# Shaping a minibinder for an Azospirillum Gp37 family protein

How can a small helical protein grip a surface made largely of strands and loops? Such a site mixes greasy side chains, charges and exposed backbone, so a binder must cover the nonpolar patches while replacing the hydrogen bonds that water supplies. The target here is a Gp37 family protein from Azospirillum, and the binder has 66 residues.

Target: MIPDLETAIVERLGGAVPGIRVEAFPEDPASYALKHPRGAVLVGYGRSTYGKPEALGVIAQERRLEFDITVLARNLRQHDGAYAHLEAVRVALTGWRPPGARKLYPLRDRFLGVSNGVWRYVITIATSAVALETAETEQAALLRQITLGERLTMGDEP

Starting binder: QSFYEEKGISKKFYLSAKKALKKSSKIMEIPISDKEIDEIIEKASKGKNEYRNLLAGIKDKFGINQ

The two are predicted to dock like this:
């Protein structure tokens, strides 16, 4: 779920805010450097919160997911500045339905700072999905790995 | 005669399944009709392990990939 939603958001923003670099949040953020003249947008998973597990006979919870969208720009107020990119991200995502979740909506944004001429903001975008009890699919994936190991050593057929 | 009695579906399973489908509909903001609910539950009641079949039906209806 998390990687699929992250990818969907990256693709949505890439189509909606052309001329700016849109990518997943870097695994080594300390070494990240803005290379693009018009700025960048970095998409990262923030957190989930889980609703009450009450479902008679079946666990079905609301999973509320938060994504932190970092906006980088080389100016604040011009047409390619941080304000313009921040609003473009909000407009592109608000009310858009990604696969497997409800329509996105903003929670908050804030200023992160400026250094080396790069302005940084974050906007937190939320959605919700159904979290069902642990599916046999996860156990089946583990069992399939174990069964493959047994086939390689024992020569059994499926 | 109720739908679940006519189809030979456990009352307990039917009521639990209907609640799970309605909750999922509310969470996802994807509407589901009583007819669609009954169809999903009837399909889930066929074959072995109606519970597992229900989870698959919920995932399919609401596009859930977890």
């Amino acid at each position: 779920m998390i990687p699929d939603l992250e990818t969907a958001i990256v693709e949505r923003l890439g189509g909606a805010v052309p001329g700016i670099r849109v990518e997943a949040f870097p695994e080594d953020p300390a070494s990240y450097a803005l290379k693009h003249p018009r700025g960048a947008v970095l998409v990262g998973y923030g957190r989930s919160t889980y609703g009450k597990p009450e479902a008679l006979g079946v666990i079905a919870q609301e999973r509320r997911l938060e994504f932190d969208i970092t906006v980088l720009a080389r100016n604040l107020r011009q047409h390619d500045g941080a304000y313009a990119h921040l609003e473009a991200v909000r407009v592109a995502l608000t009310g858009w339905r990604p696969p497997g979740a409800r329509k996105l909506y903003p929670l908050r944004d804030r200023f992160l700072g400026v250094s080396n001429g790069v302005w940084r903001y974050v906007i937190t975008i939320a959605t919700s999905a159904v979290a069902l009890e642990t599916a046999e699919t996860e156990q089946a994936a583990l069992l399939r790995q174990i069964t493959l190991g047994e086939r390689l050593t024992m020569g059994d057929e499926p | 005669q109720s739908f679940y009695e006519e189809k030979g579906i456990s009352k307990k399973f039917y009521l639990s399944a209907k609640k799970a489908l309605k909750k999922s509909s509310k969470i996802m903001e994807i509407p589901i009709s009583d007819k669609e609910i009954d169809e999903i539950i009837e399909k889930a009641s066929k074959g072995k392990n109606e519970y597992r079949n229900l989870l698959a039906g919920i995932k399919d209806k609401f596009g859930i990939n977890q």

Every structure and every effect on binding described here comes from computation, not experiment. Each mutant is made from, and compared with, the best design so far. Replaced residues are always the binder's, and the partners they touch are the target's.

## 1. What comes of valine in place of Ile27 and arginine in place of Tyr51?

Ile27 rests on the target's Glu62, Ala129 and Val130, and Tyr51 on Gly57 and Val58. By the model, the mutant is about as likely to bind, so the starting design stays. Valine keeps the packing, while arginine pairs with Glu133 and hydrogen-bonds to the Gly57 backbone. The binder's Lys23 loses its backbone partners, perhaps cancelling these gains.

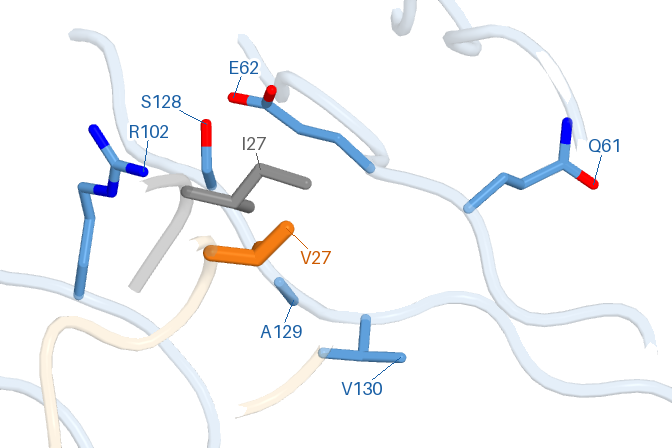
Valine in place of Ile27 near the target's Glu62, Ala129 and Val130, with the old side chain gray, the new orange and target residues blue. Only one of the repeated predictions is pictured each time, with dashes for its possible hydrogen bonds; the discussion ignores those that don't recur across predictions.

## 2. What about glutamine in place of Lys23 and Lys59, leucine in place of Ile27 and phenylalanine in place of Leu55?

Lys23 hydrogen-bonds to the backbone of the target's Lys52 and Ala60, Ile27 meets Val130, and Leu55 and Lys59 cover Leu132. The model finds binding far less likely and cannot place the binder reliably. Both contacting helices change, so no single replacement can be blamed.

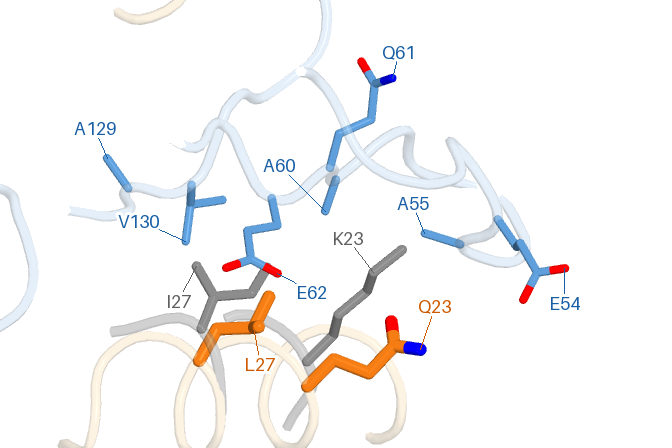
Leucine at 27 and glutamine at 23, overlaid on the earlier pose near the target's Ala60 and Val130.

## 3. How do tryptophan in place of Met28 and leucine in place of Tyr51 fare?

Met28 nestles among the target's Gly100, Ala101, Ala129 and Val130, while Tyr51 lies against Val58. Predicted binding becomes much less likely, with no dependable arrangement. A rigid indole may not fit where flexible methionine does.

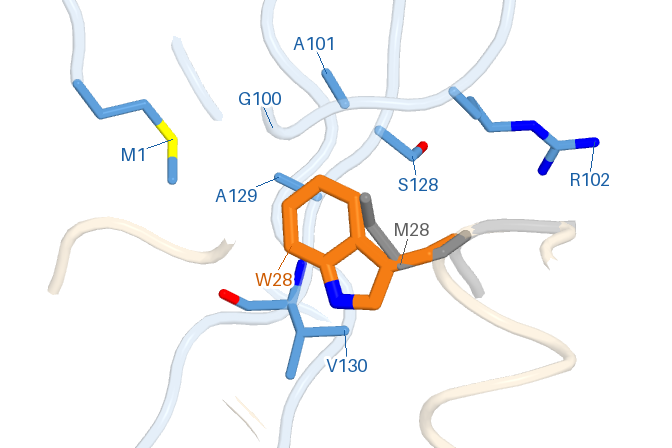
Tryptophan at 28, overlaid on the earlier pose near the target's Gly100, Ala101 and Val130.

## 4. What follows from glutamine in place of Lys19 and aspartate in place of Glu29?

Lys19 has no steady partner, and Glu29 forms a salt bridge with the target's Arg102. This mutant is more likely to bind, by the model, and both replacements carry forward. Glutamine hydrogen-bonds to Glu54, and the shorter acid keeps the bridge. The added polar contact is a plausible source of the gain.

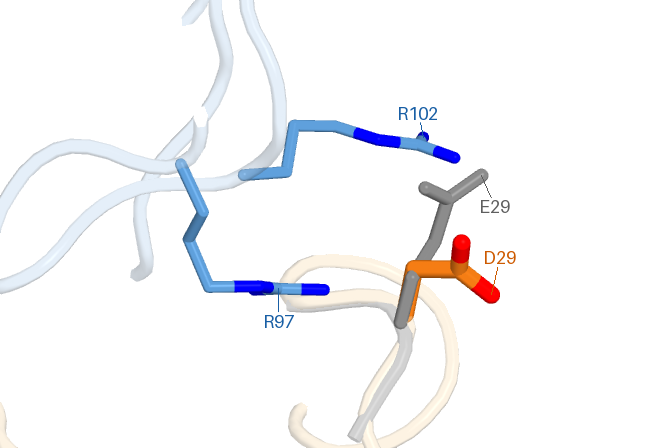
Aspartate at 29 beside the target's Arg97 and Arg102.

## 5. What about valine in place of Ala20, phenylalanine in place of Lys23, asparagine in place of Ile27 and serine in place of Ile64?

Ala20 touches the target's Val58, Lys23 bonds to backbone and Glu54, and both isoleucines meet Val130. The computed chance of binding falls steeply. Phenylalanine packs broadly but cannot hydrogen-bond, asparagine retains only Val130, and valine and serine merely graze the target. Lost bonds and thinner nonpolar cover probably both matter.

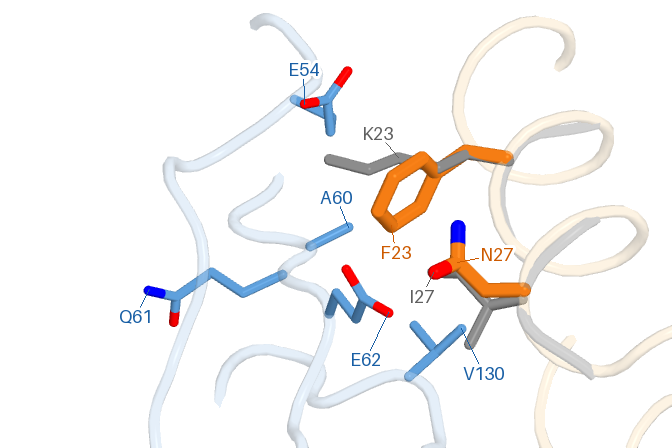
Phenylalanine at 23 and asparagine at 27 near the target's Ala60 and Val130, with the old binder overlaid.

## 6. How do histidine in place of Gln19 and glutamine in place of Ser24 fare?

Gln19 bonds to the target's Glu54, and Ser24 just brushes Val130. The pair is far less likely to bind in the model, which yields no trustworthy complex. A long polar side chain may sit poorly beside Val130.

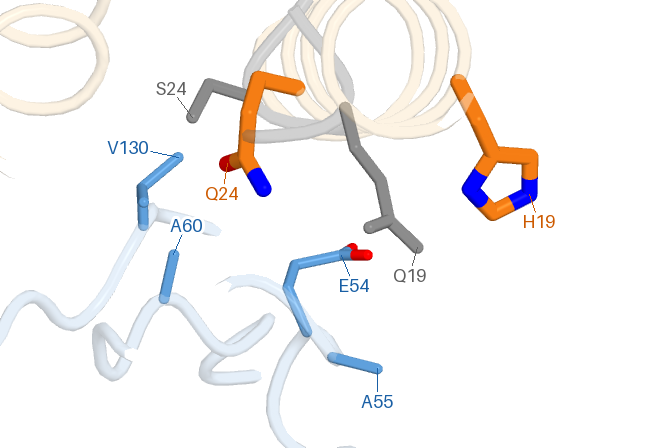
Histidine at 19 and glutamine at 24, with the target's Glu54 and Val130.

## 7. What of alanine in place of Ser24, leucine in place of Ile27, asparagine in place of Ile64 and glutamine in place of Asn65?

The isoleucines press on the target's Val130, Ser24 skims it, and Asn65 skims Met1 and Asp4. Binding is predicted to be much less likely, and the binder's position is uncertain. Reshaping the nonpolar cover over Val130 and making part of it polar may be responsible.

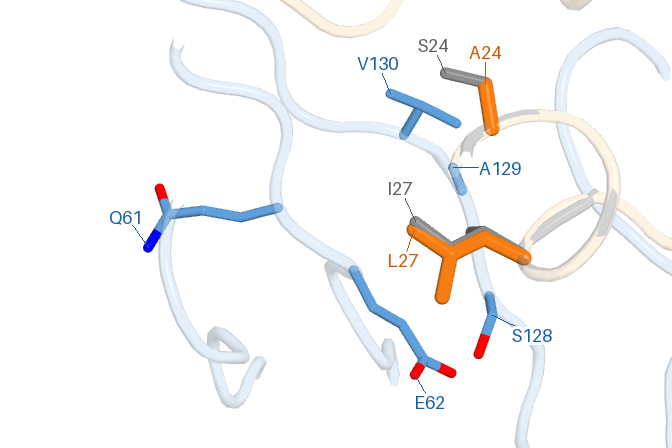
Leucine at 27 and alanine at 24, overlaid on the earlier pose near the target's Glu62 and Val130.

## 8. What happens with glutamine in place of Ala20, isoleucine in place of Arg52 and Leu55, and valine in place of Ile64?

Ala20 meets the target's Val58, Arg52 pairs with Glu136, Leu55 covers Leu132, and Ile64 touches Val130. By the model, this mutant is far less likely to bind. Position 55 still packs, but glutamine moves to Glu54, valine moves to Leu132 and the salt bridge disappears. The binder's Ser16 and Lys23 lose their hydrogen bonds to target backbone, suggesting a shifted helix.

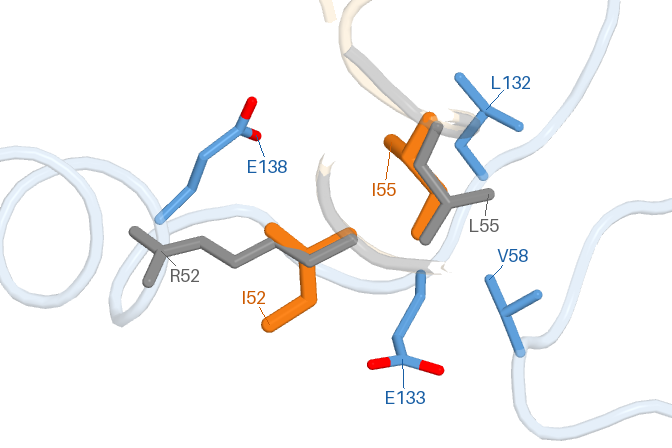
Isoleucines at 55 and 52 with the target's Val58, Leu132 and Glu133, and the old binder overlaid.

## 9. What comes of alanine in place of Ile58 and proline in place of Lys59?

Both original residues lean on the target's Leu132. The modelled likelihood of binding drops sharply, and no convincing complex forms. Alanine offers less nonpolar surface, and proline probably disturbs the helix.

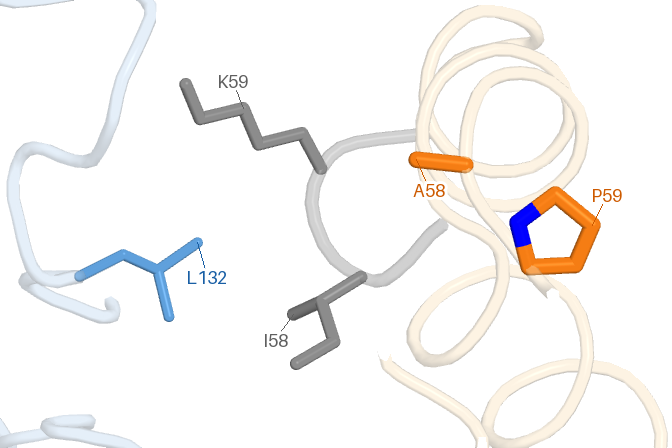
Proline at 59 and alanine at 58, overlaid on the earlier pose by the target's Leu132.

## 10. How do glutamate in place of Ser16 and methionine in place of Asp29 fare?

Ser16 hydrogen-bonds to the backbone of the target's Leu56. Asp29 pairs with Arg102 and bonds through its own backbone to Arg97. The model rates this mutant less likely to bind. Glutamate only grazes Gly57, and methionine simply lies against Arg102, so the lost polar links are a reasonable explanation.

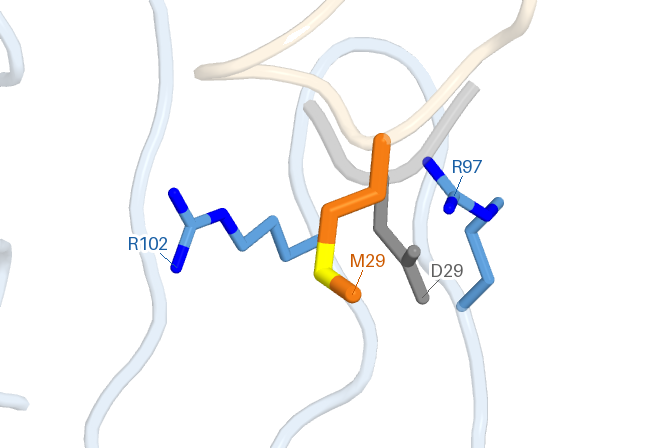
Methionine at 29 beside the target's Arg97 and Arg102.

## 11. What about valine in place of Ser24, lysine in place of Tyr51, arginine in place of Lys59 and leucine in place of Asn65?

Ser24 and Asn65 hardly reach the target, while Tyr51 rests on Gly57 and Val58, and Lys59 on Leu132. Binding becomes more likely, by the model, and all four replacements are kept. Valine packs on Val130, and leucine on Met1, Asp4, Leu5 and Gly100. Lysine pairs with Glu133 and bonds to the Gly57 backbone, while arginine bonds to the Glu133 backbone. Together these apparently outweigh the lost hydrogen bond of the binder's Ser16 and the lost salt bridges of its Asp29 and Arg52.

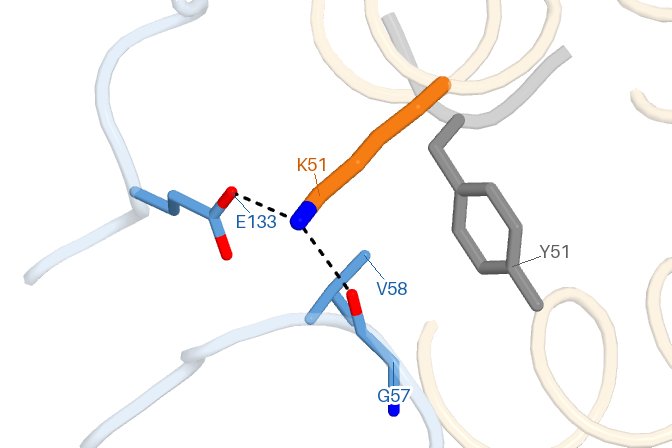
Lysine at 51 with the target's Gly57, Val58 and Glu133.

## 12. What follows from tryptophan in place of Met28 and asparagine in place of Lys51?

Met28 sits between the target's Gly100 and Val130, and Lys51 links Gly57 and Glu133. The mutant is much less likely to bind, by the model, and has no reliable placement. Tryptophan again may be too bulky, though asparagine also gives up the charge facing Glu133.

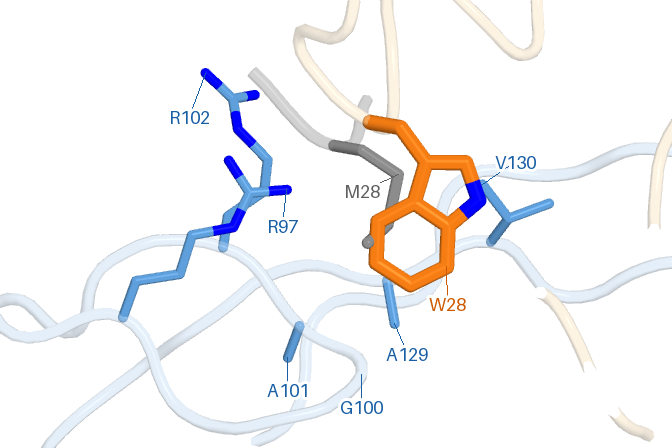
Tryptophan at 28 with the target's Gly100, Ala101 and Val130.

## 13. How do glycine in place of Ala17 and arginine in place of Gln19 fare?

Ala17 has no steady partner, and Gln19 now rests on the target's Leu56. The predicted chance of binding rises, making this the best design so far. Glycine stays out of contact, while arginine lies along Ala55 and Leu56. The binder's Ser16 regains its bond to Leu56 and its Ala20 meets Val58, suggesting that the helix sits better against this loop.

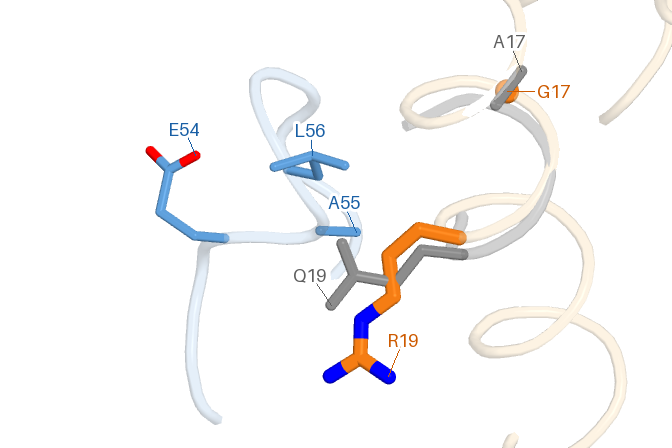
Arginine at 19 and glycine at 17, with the target's Glu54, Ala55 and Leu56.

## 14. What of valine in place of Ile27, tyrosine in place of Ile30 and Arg52, and glutamate in place of Arg59?

Ile27 meets the target's Glu62 and Val130, Ile30 brushes Arg97, Arg52 touches Ala135, and Arg59 bonds to the Leu132 and Glu133 backbone. By the model, binding is less likely. Valine keeps its partners, Tyr30 finds none, and Tyr52 extends to Glu136 and Thr137. Glutamate cannot donate arginine's hydrogen bonds and brings negative charge near Glu133, which may explain the decline.

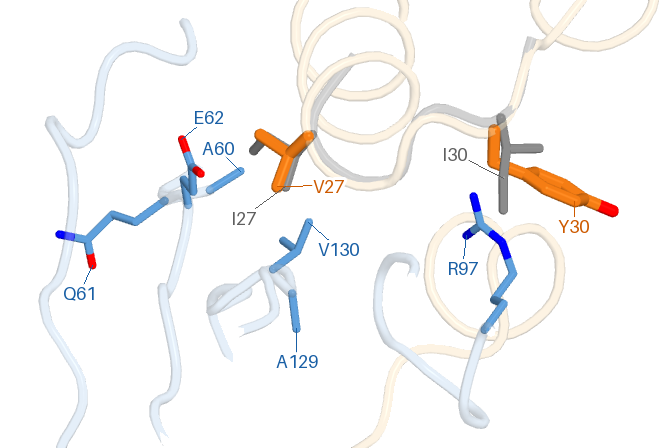
Valine at 27 and tyrosine at 30, with the target's Glu62, Arg97 and Val130.

## 15. What happens with arginine in place of Lys23, lysine in place of Met28, leucine in place of Ile30 and tyrosine in place of Lys51?

Lys23 bonds to the backbone of the target's Lys52, Glu54 and Ala60. Met28 fills its niche, Ile30 brushes Arg97, and Lys51 pairs with Glu133. The model makes this mutant far less likely to bind. Arginine misses Glu54, leucine makes no steady contact, and tyrosine forfeits the salt bridge. Lys28 bonds to Gly100 but leaves Ala101 and Ala129, so charge seems a poor match for that niche.

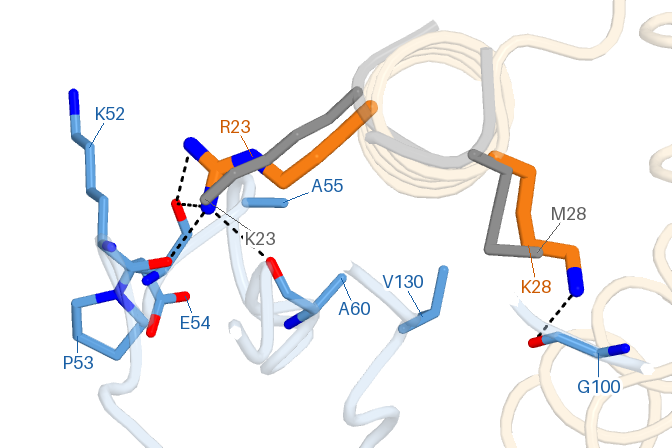
Arginine at 23 and lysine at 28 near the target's Glu54, Ala60, Gly100 and Val130.

## 16. What about glutamate in place of Arg19, tryptophan in place of Leu55 and Arg59, and alanine in place of Gly63?

Arg19 lies along the target's Ala55 and Leu56, Leu55 and Arg59 cover Leu132, and Gly63 skims Gly100. Computed binding is much less likely. Glutamate keeps only Leu56, and alanine changes little. Trp59 packs without arginine's hydrogen bonds, while the binder's Trp55 and Ile58 both leave Leu132, perhaps because the rings crowd this patch.

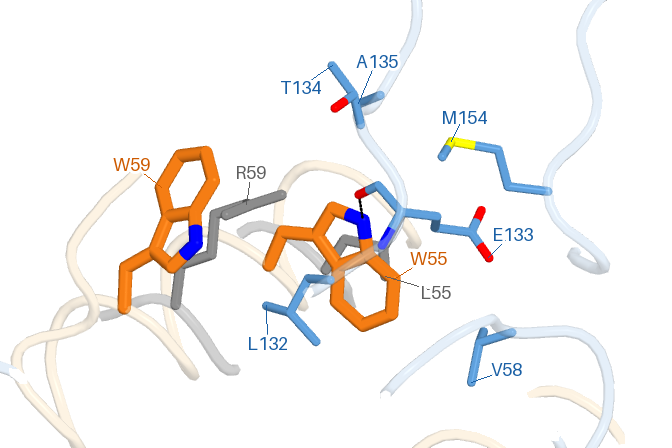
Tryptophans at 55 and 59 around the target's Val58, Leu132 and Glu133.

## 17. What comes of serine in place of Ala20, isoleucine in place of Val24, glycine in place of Leu54 and phenylalanine in place of Gln66?

Ala20 touches the target's Val58, Leu54 grazes it, Val24 meets Val130, and Gln66 bonds backbone to backbone with Met1. The likelihood of binding falls a long way in the model. Isoleucine adds Ala60 and phenylalanine adds Thr134, Glu138 and Met154, while serine and glycine retreat from Val58. The contacts do not readily explain so large a drop, though glycine may weaken its helix.

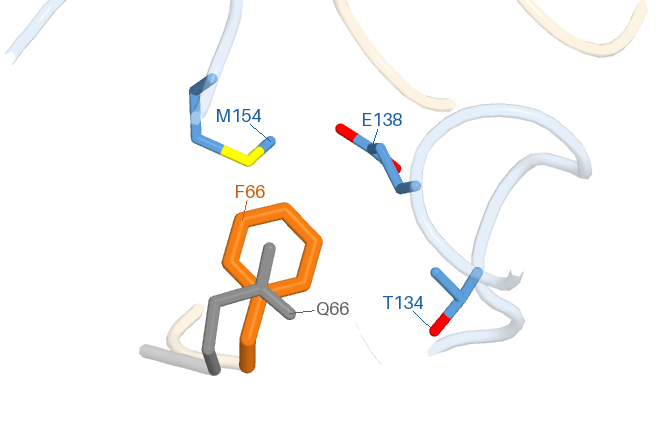
Phenylalanine at 66 with the target's Thr134, Glu138 and Met154.

## 18. How do arginine in place of Lys23, threonine in place of Ile27, leucine in place of Met28 and asparagine in place of Leu55 fare?

Lys23 bonds to target backbone, Ile27 and Met28 cover Val130, and Leu55 covers Leu132. This mutant is far less likely to bind, by the model, and its placement is unresolved. Polar side chains over both greasy residues are a plausible cause.

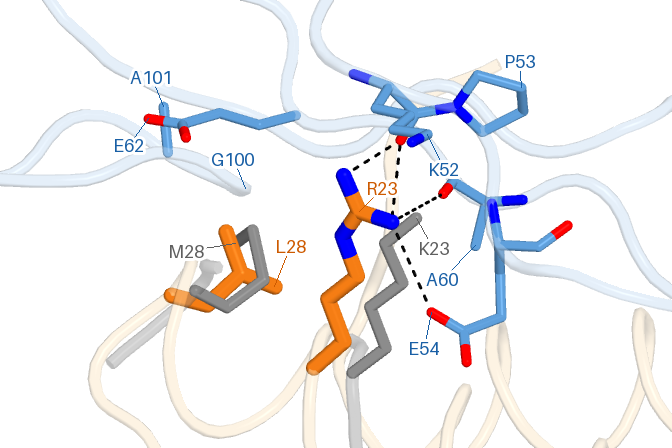
Leucine at 28 and arginine at 23 with the target's Lys52, Ala60, Gly100 and Ala101.

## What does this target want from a binder?

The best design overall is mutant 13, which also carries the replacements of mutants 4 and 11. By the model, it is far more likely to bind than the starting design, and its interface is confidently predicted.

Final binder: QSFYEEKGISKKFYLSGKRALKKVSKIMDIPISDKEIDEIIEKASKGKNEKRNLLAGIRDKFGILQ

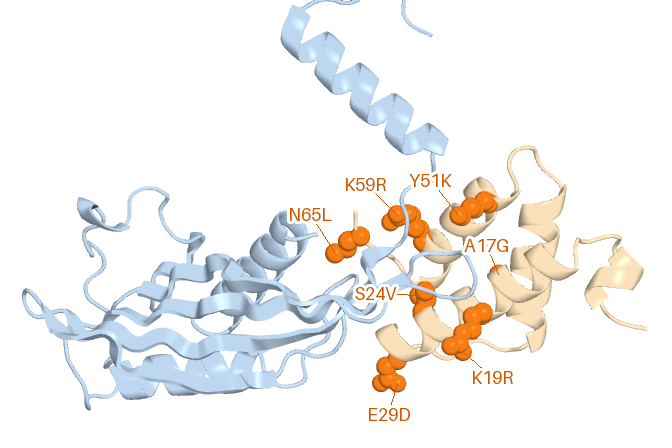
The final complex, with the target pale blue, the binder pale orange and side chains that differ from the start as orange spheres.

The predictions favor moderately sized nonpolar side chains over the target's Val130 and Leu132. The binder's Val24, Ile27, Met28 and Ile64 cover the former, and its Leu55 and Ile58 the latter. Its Ala20 fits against the target's Val58, and its Leu65 against the target's amino-terminal end.

Around this core, the model prefers hydrogen-bond donors facing exposed target backbone, supplied by the binder's Ser16, Lys23, Lys51 and Arg59. Lys51 also offers a positive charge to the target's Glu133, and the binder's Arg19 lays a long side chain along the target's Ala55 and Leu56.

The predictions argue against tryptophan at binder positions 28 and 55, polar residues in the nonpolar core, and proline or glycine in the helix facing the target's Leu132. Every mutant that replaces the binder's Lys23, Met28 or Leu55 is far less likely to bind, by the model. Because replacements always come in groups, these preferences remain inferences about individual positions.